The starting design is a nanobody modelled against the large ribosomal subunit protein eL30 from Thermoprotei. The structures and binding outcomes described here are computed predictions, not measurements.

Target sequence: MSSKTVSLDDEIRLLIKTGKVIIGAKRAVRALKIGKAKGVVIADKIPPWIEGDVLYYAKLGGVKVIRYGKTSYELGTTCGKPFPISTIAILDPGESRLLEEGE

Starting nanobody sequence: QVQLQESGGGLVQAGGSLRLSCAASGSISSFNFIGWYRQAPGKEREFVAGIYGPDYILYADSVKGRFTISRDNDTVYLQMNSLKPEDTAVYYCAAARKNEGGDGDWKVYWGQGTQVTVSS

This is the structural model for those sequences.
């Protein structure tokens, strides 16, 4: 481990910068349904029907669910967007380590 | 169309204060976000502070405790205290609201920017 631990926010910023994502609950669920998503990030305290759909289709596809741990407002600011983000489908993680198996 | 107009920028010594204002030309009550971003030379634009919905406020870690965002009916403010040379940037007012058509469609508005320069 380097002298600095990379935060979840930093991994998400790297994902946005170097990877390929779909932002938005409806579009993210569609990506899960058709098998395009390799992972999905969800914010805390999102509408239950959105969380339910994400968890259901992620389970069906064997797709990793990453719980952000903060609100959609914080996720939006981390992604550099001036709007809240509840759900991000990961199509290509780029240089981000979000989809790597834990050691 | 909504227009956002920043004011209050200028030159200030380190440790000083400035108050930025952003006036909206249209209805501000329909925005889901209103707030501030900044861009220093050679860097990407970064979030500074914002108000989501009626009263959910966020600050970038680098400005917490020094900057305060507030608003009235048509105007959002950024009170900047204990300014540092690294706060030097063009500060942009930003607003966003959801377009008809559900998730994923956001209309984002940006102001022209106001220069803040903090000298040592």
């Amino acid at each position: 481990m380097s002298s600095k631990t990379v935060s979840l926010d930093d991994e998400i910023r790297l994902l946005i910068k170097t990877g390929k994502v779909i932002i938005g609950a409806k579009r993210a669920v569609r990506a899960l349904k058709i098998g395009k998503a390799k992972g999905v990030v969800i914010a805390d305290k999102i509408p239950p029907w959105i969380e339910g759909d994400v968890l259901y289709y992620a389970k069906l596809g064997g797709v990793k669910v990453i719980r952000y741990g903060k609100t959609s407002y914080e996720l939006g600011t981390t992604c550099g967007k001036p709007f809240p983000i509840s759900t991000i489908a990961i199509l290509d993680p780029g240089e981000s380590r979000l989809l790597e198996e834990g050691e | 169309q909504v227009q956002l107009q920043e004011s209050g920028g200028g030159l200030v010594q380190a440790g000083g204060s400035l108050r930025l204002s952003c006036a909206a030309s249209g209805s501000i009550s329909s925005f889901n976000f209103i707030g501030w971003y900044r861009q220093a030379p050679g860097k990407e634009r970064e979030f500074v502070a914002g108000i989501y919905g009626p009263d959910y406020i966020l600050y970038a870690d680098s400005v917490k405790g020094r900057f305060t965002i507030s608003r009235d009916n048509d105007t959002v403010y950024l009170q900047m205290n204990s300014l540092k040379p690294e706060d030097t940037a063009v500060y942009y007012c930003a607003a966003a609201r959801k377009n008809e058509g559900g998730d994923g469609d956001w209309k984002v508005y940006w102001g022209q920017g106001t220069q803040v320069t903090v000298s040592s």

Residues are numbered sequentially along each chain, not by an antibody scheme. The nanobody sits across a target helix bearing Tyr73, Glu74 and Thr77 and the adjoining loop bearing Pro82, Phe83 and Pro84. On the helix, CDR2 residues Tyr52, Tyr56 and Leu58 surround Tyr73; Leu58 also reaches Glu74, while Tyr52 and framework Phe47 meet Thr77. On the loop, CDR1 Phe33 and framework Tyr37 rest against Pro82, and in CDR3, Val108 covers Pro82 and Phe83 and Trp106 covers Phe83 and Pro84. Each variant is compared with its parent, the best design up to that point.

Replacing binder Tyr52 with Thr and Leu58 with Arg is predicted to impair binding severely. Both original side chains lie against target Tyr73, and the variant cannot be placed reliably on the target. Losing a ring and adding a charge may disrupt this shared packing, although the two effects cannot be separated.

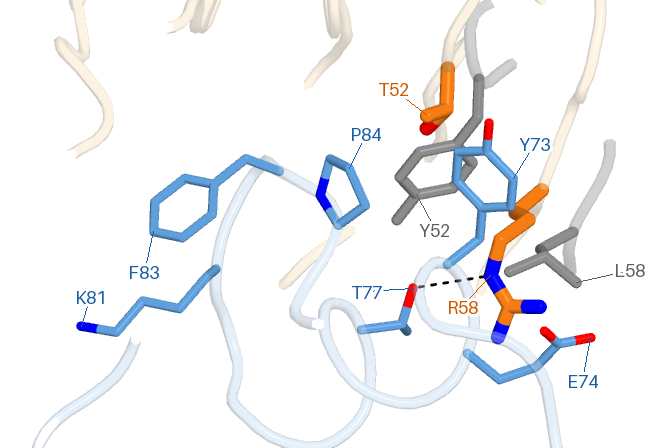
Tyr52 to Thr and Leu58 to Arg near target Tyr73, Glu74 and Thr77, with old side chains gray, new ones orange and target residues blue. Throughout, dashed lines are the polar contacts of just the one model drawn; only those that persist from model to model count as bonds in the text.

Binder Leu58 to Asn together with Trp106 to Phe is predicted to be deleterious. The first puts a polar amide where leucine meets target Tyr73 and Glu74, and the second shrinks the ring over Phe83 and Pro84. With the resulting arrangement uncertain, neither can be singled out.

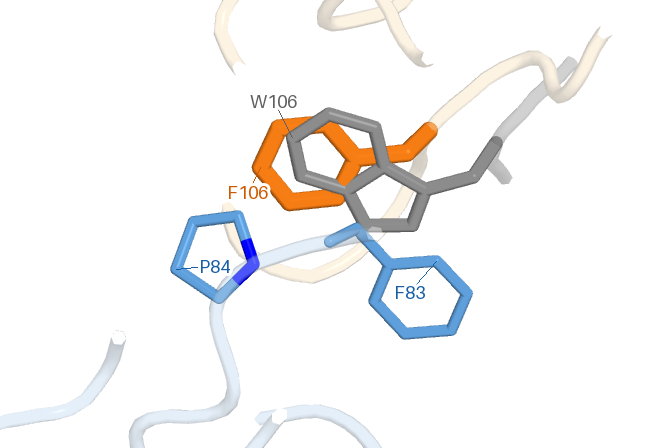
Trp106 to Phe beside target Phe83 and Pro84.

When binder Trp106 and Val108 both become Leu, predicted binding is greatly reduced. These residues cover the target loop from Pro82 to Pro84, and no dependable binding mode remains. Both positions stay hydrophobic, which suggests that shape matters as well.

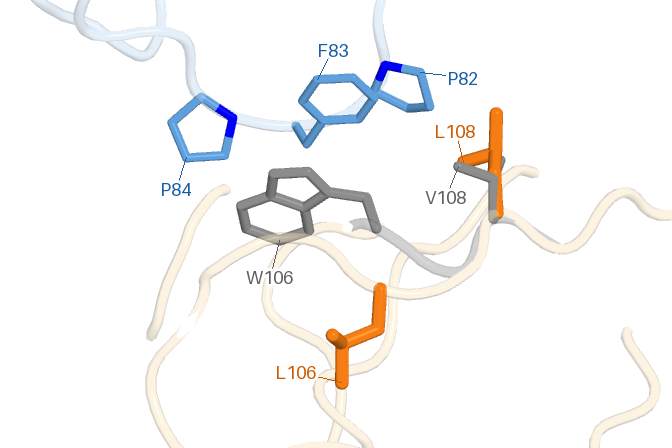
Trp106 to Leu and Val108 to Leu near target Pro82, Phe83 and Pro84, with the variant laid onto the earlier design's pose.

The pairing of binder Leu58 to Tyr with CDR3 Asp103 to Arg is predicted to be strongly deleterious. In the parent, Asp103 only grazes target Ala25 and Lys26; the variant has no well-defined position. Tyrosine might crowd target Tyr73, or arginine might be repelled by Lys26 and Arg27.

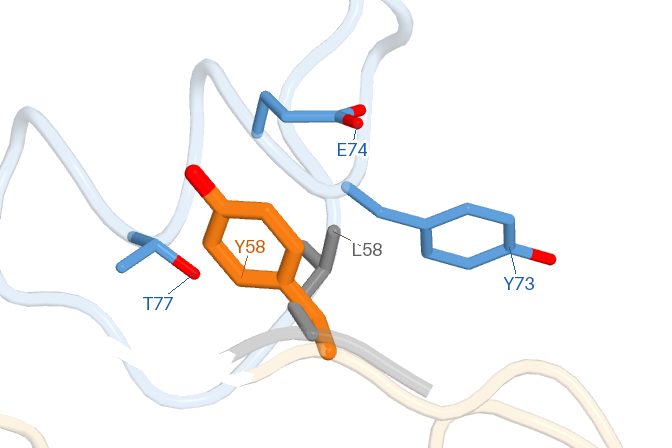
Leu58 to Tyr near target Tyr73, Glu74 and Thr77.

On its own, binder Trp106 to Ile is predicted to impair binding greatly. The model no longer settles on a complex, and here one replacement is responsible. A branched aliphatic group is probably a poor substitute for a flat ring against target Phe83 and Pro84.

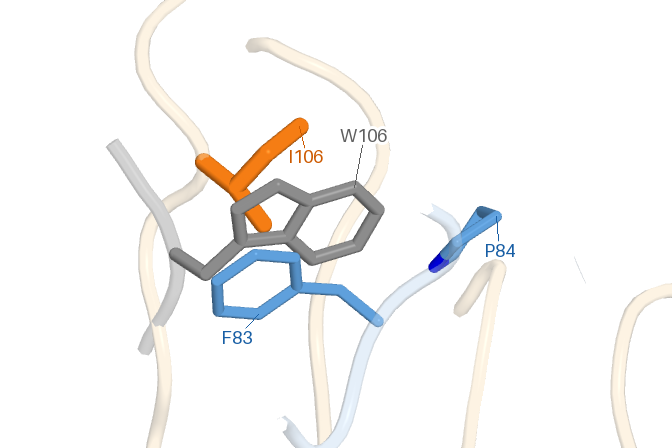
Trp106 to Ile beside target Phe83 and Pro84.

With binder Leu58 changed to Thr, predicted binding is reduced. The shorter side chain gives up packing on target Tyr73 and Glu74 and only brushes Thr77. Binder Tyr52 gains hydrogen bonds to Thr77 and the Lys81 backbone, but these apparently do not make up for the loss.

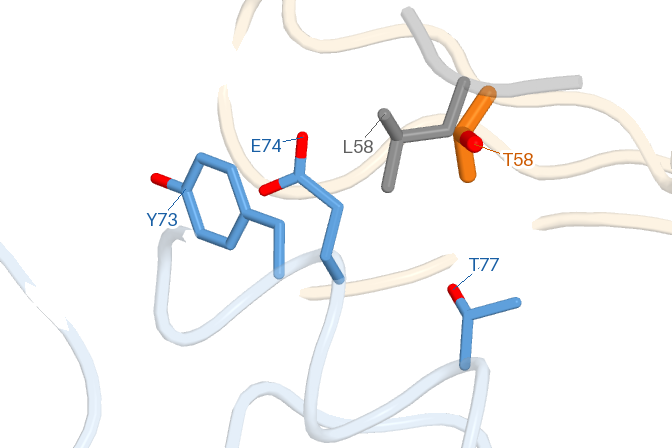
Leu58 to Thr near target Tyr73, Glu74 and Thr77.

Binder Trp106 to Asp is predicted to be highly deleterious. The ring's packing on target Phe83 and Pro84 gives way to an unresolved arrangement. A small carboxylate offers little surface to these nonpolar residues and would be costly to bury against them.

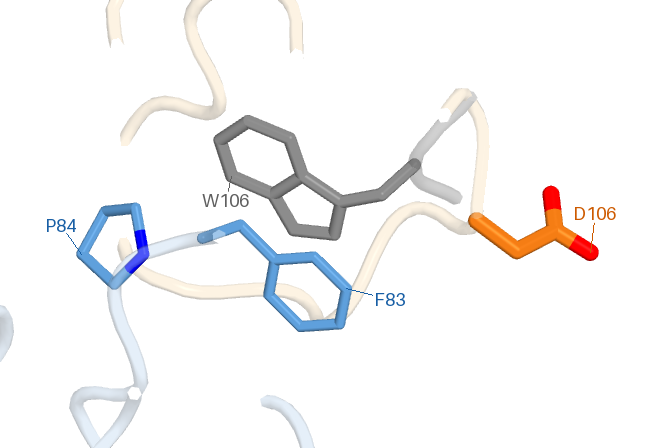
Trp106 to Asp beside target Phe83 and Pro84.

Replacing binder Phe33 with Ser and CDR3 Asn99 with Leu is predicted to improve binding. Where phenylalanine rests on target Pro82, serine hydrogen-bonds to that residue's backbone. Position 99 has no consistent target contact before or after, so the serine is the more visible explanation, though an indirect contribution from leucine is possible. Both replacements pass into the new parent.

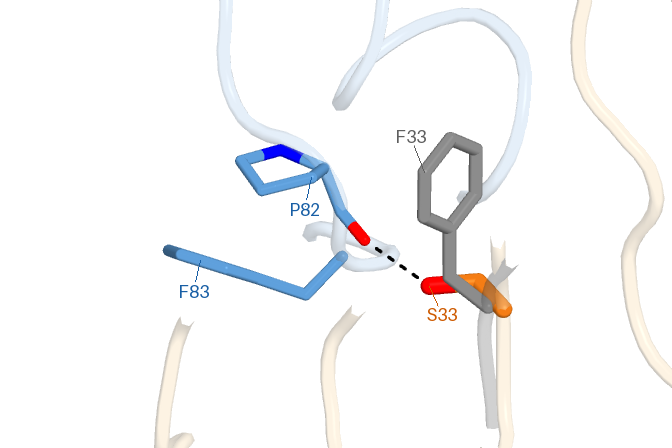
Phe33 to Ser beside target Pro82 and Phe83.

Predicted binding is reduced when binder Ser33 becomes Val and CDR3 Asp105 also becomes Val. Val33 has no hydroxyl for the target Pro82 backbone and only skims the loop. Val105 loses the aspartate's salt bridge with target Arg27 and finds no lasting contact in its place. Either polar loss could account for the result.

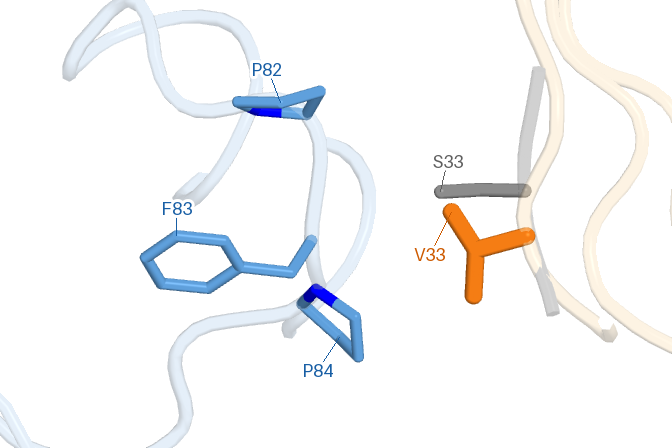
Ser33 to Val near target Pro82, Phe83 and Pro84.

Binder Gly102 to Asp, in CDR3, is predicted to be beneficial. Glycine makes no persistent contact, whereas aspartate fits against target Gly24, Lys26 and Arg27 and hydrogen-bonds to the backbone of Ala25, Lys26 and Arg27. These residues begin a helix, where exposed backbone NH groups and basic side chains should suit a carboxylate. Neighboring binder Asp103 also engages, packing on target Ala25 and hydrogen-bonding to its backbone and to Ser86. This variant becomes the parent.

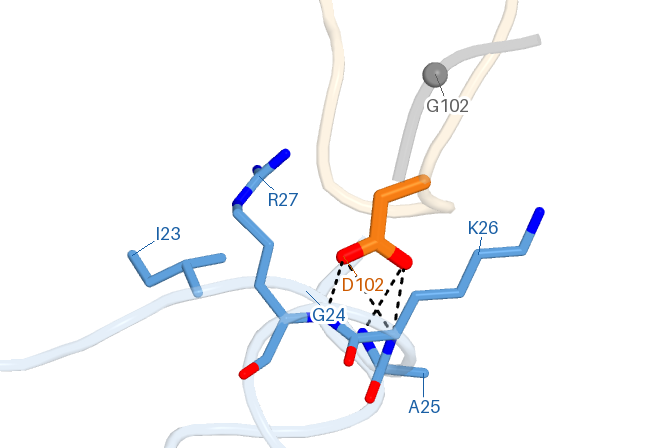
Gly102 to Asp beside target residues Ile23 through Arg27.

Introducing Trp in place of both binder Tyr56 and CDR3 Ala96 is predicted to impair binding sharply. Tyr56 lies on target Tyr73 and Ala96 on Pro82 in the parent, but the variant has no trustworthy placement. Crowding is plausible, particularly where an indole replaces a methyl group, although neither replacement is tested alone.

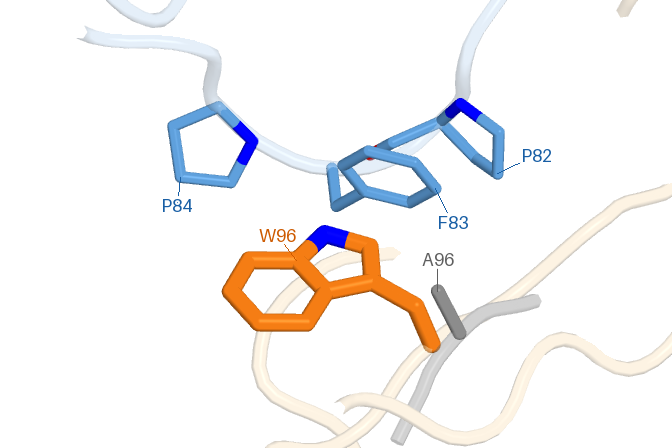
Ala96 to Trp near target Pro82, Phe83 and Pro84.

For binder Tyr52 to Phe combined with Trp106 to Ile, predicted binding is much reduced. Phe52 preserves the contacts with target Tyr73 and Thr77, while Ile106 keeps Phe83 but loses Pro84. Binder Asp102 also loses its packing on target Gly24 and its bonds to the Ala25 and Lys26 backbone. Given its earlier effect alone, isoleucine is the likelier cause, perhaps by unsettling CDR3.

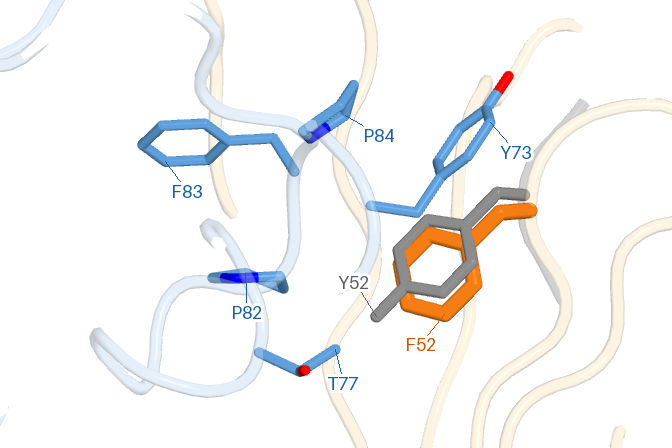
Tyr52 to Phe near target Tyr73, Thr77 and Pro82 through Pro84.

Binder Ser33 to Leu together with Tyr52 to Phe is predicted to be deleterious. Ser33 touches the target loop only lightly in this parent; leucine packs against target Tyr73 and Phe83, and Phe52 retains Tyr73 and Thr77. Binder Tyr56 gains a hydrogen bond to target Thr71, while framework Glu44 loses its salt bridge with target Lys17. The bulkier residue may shift the nanobody, but these mixed changes give no clear explanation.

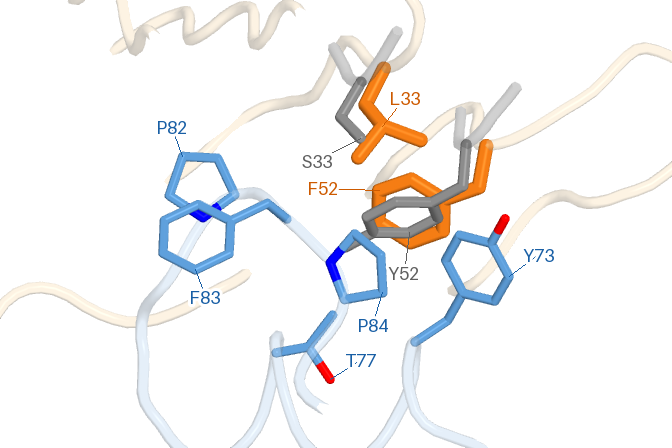
Ser33 to Leu and Tyr52 to Phe near target Tyr73, Thr77 and Pro82 through Pro84.

Predicted binding is improved when binder Gly53 in CDR2 becomes Arg and Trp106 becomes Phe. Arg53 makes slight contact with target Tyr73, where glycine has no regular partner. Phe106 maintains packing on Phe83 and Pro84, so a smaller aromatic ring can serve here, and the earlier loss with this replacement may have come from Asn58. The contacts do not show which replacement supplies the gain, and both are carried forward.

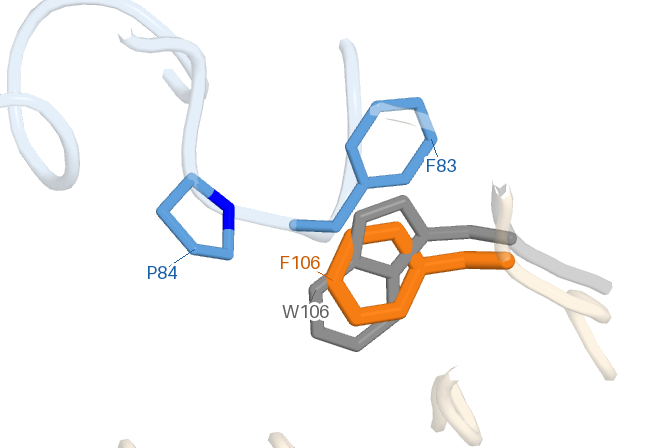
Trp106 to Phe beside target Phe83 and Pro84.

Returning binder Asp102 to Gly while replacing Phe106 with Tyr is predicted to impair binding. Tyr106 still covers target Phe83 and Pro84. Glycine, however, gives up the packing and backbone hydrogen bonds along target Gly24 to Arg27 and a salt bridge with Arg27, and binder Asp103 loses its bond to target Ser86. The missing aspartate probably dominates, though a cost from tyrosine cannot be excluded.

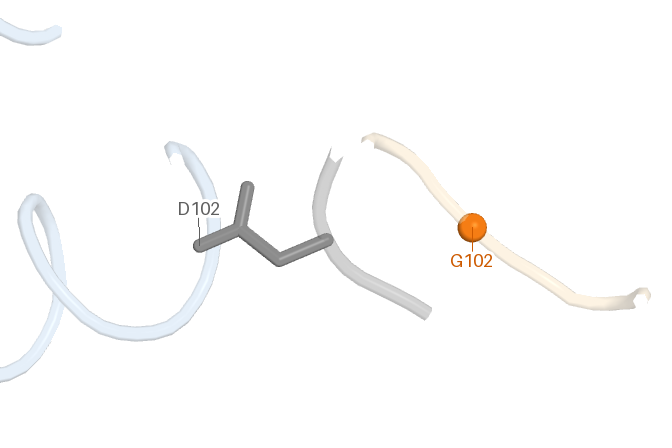
Asp102 to Gly, with the old binder laid onto the new pose and no target residue close enough to be drawn.

Binder Tyr52 to His is predicted to be deleterious. Histidine still lies against target Tyr73, to which the backbone of binder Arg53 gains a hydrogen bond. Elsewhere, binder Ser33 loses its bond to the target Pro82 backbone, and framework Trp110 no longer rests on that proline. The smaller, more polar ring may alter how the nanobody straddles the helix and loop.

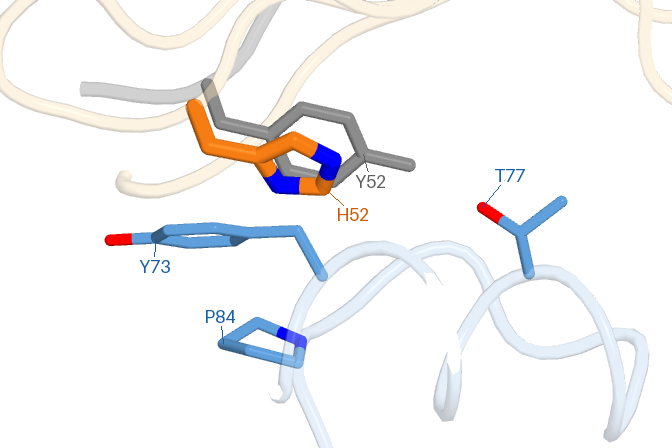
Tyr52 to His near target Tyr73, Thr77 and Pro84.

Changing binder Asp103 to Asn is predicted to impair binding. Aspartate packs on target Ala25 and hydrogen-bonds to its backbone and to Ser86, whereas asparagine merely brushes Arg27. Binder Asp102 also loses its hold on target Gly24 and the Ala25 and Lys26 backbone. Because asparagine is nearly the same size, the carboxylate itself appears to help seat both residues.

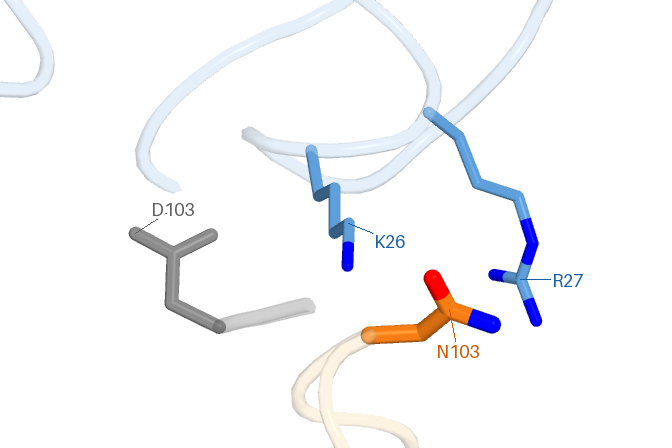
Asp103 to Asn near target Lys26 and Arg27, with the old binder laid onto the new pose.

The best design overall carries Phe33 to Ser, Gly53 to Arg, Asn99 to Leu, Gly102 to Asp and Trp106 to Phe. Its predicted binding is greatly improved over the starting design, and its interface is modelled with confidence.

Final nanobody sequence: QVQLQESGGGLVQAGGSLRLSCAASGSISSFNSIGWYRQAPGKEREFVAGIYRPDYILYADSVKGRFTISRDNDTVYLQMNSLKPEDTAVYYCAAARKLEGDDGDFKVYWGQGTQVTVSS

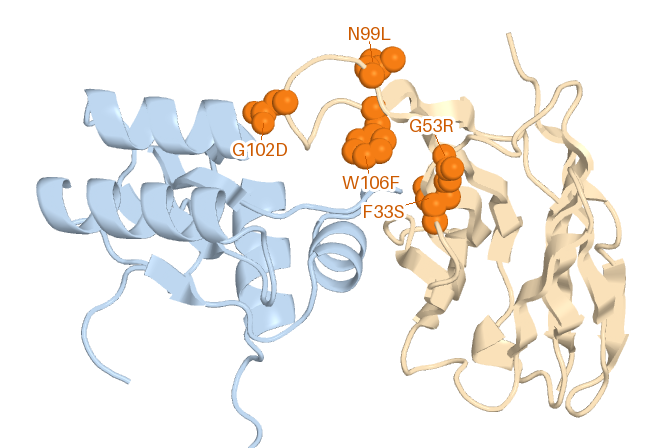
The whole final complex, with the target pale blue, the binder pale orange and side chains that differ from the start as orange spheres.

Against this target, the predictions favor acidic side chains at the helix beginning with Ala25. Binder Asp102 and Asp103 engage its backbone, with Asp103 also reaching target Ser86 and both Asp102 and Asp105 pairing with Arg27. Framework Glu44 adds a salt bridge to target Lys17. Along the target loop, they favor an aromatic ring at binder position 106 over Phe83 and Pro84, with Phe in the best design, and a small hydrogen-bonding Ser33 at the Pro82 backbone. Binder Tyr37, Ala94, Val108 and Trp110 complete the packing around that proline. At the other helix, they favor keeping binder Tyr52, Tyr56 and Leu58 around target Tyr73, with Phe47 on Thr77.

The replacements to avoid, judged singly, are Ile or Asp at binder position 106, Thr at 58, His at 52 and Asn at 103. Aliphatic residues at 33, Val at 105, Leu at 108 and Trp at 56 or 96 also accompany reduced predicted binding, but only in combinations, so the evidence against each is weaker.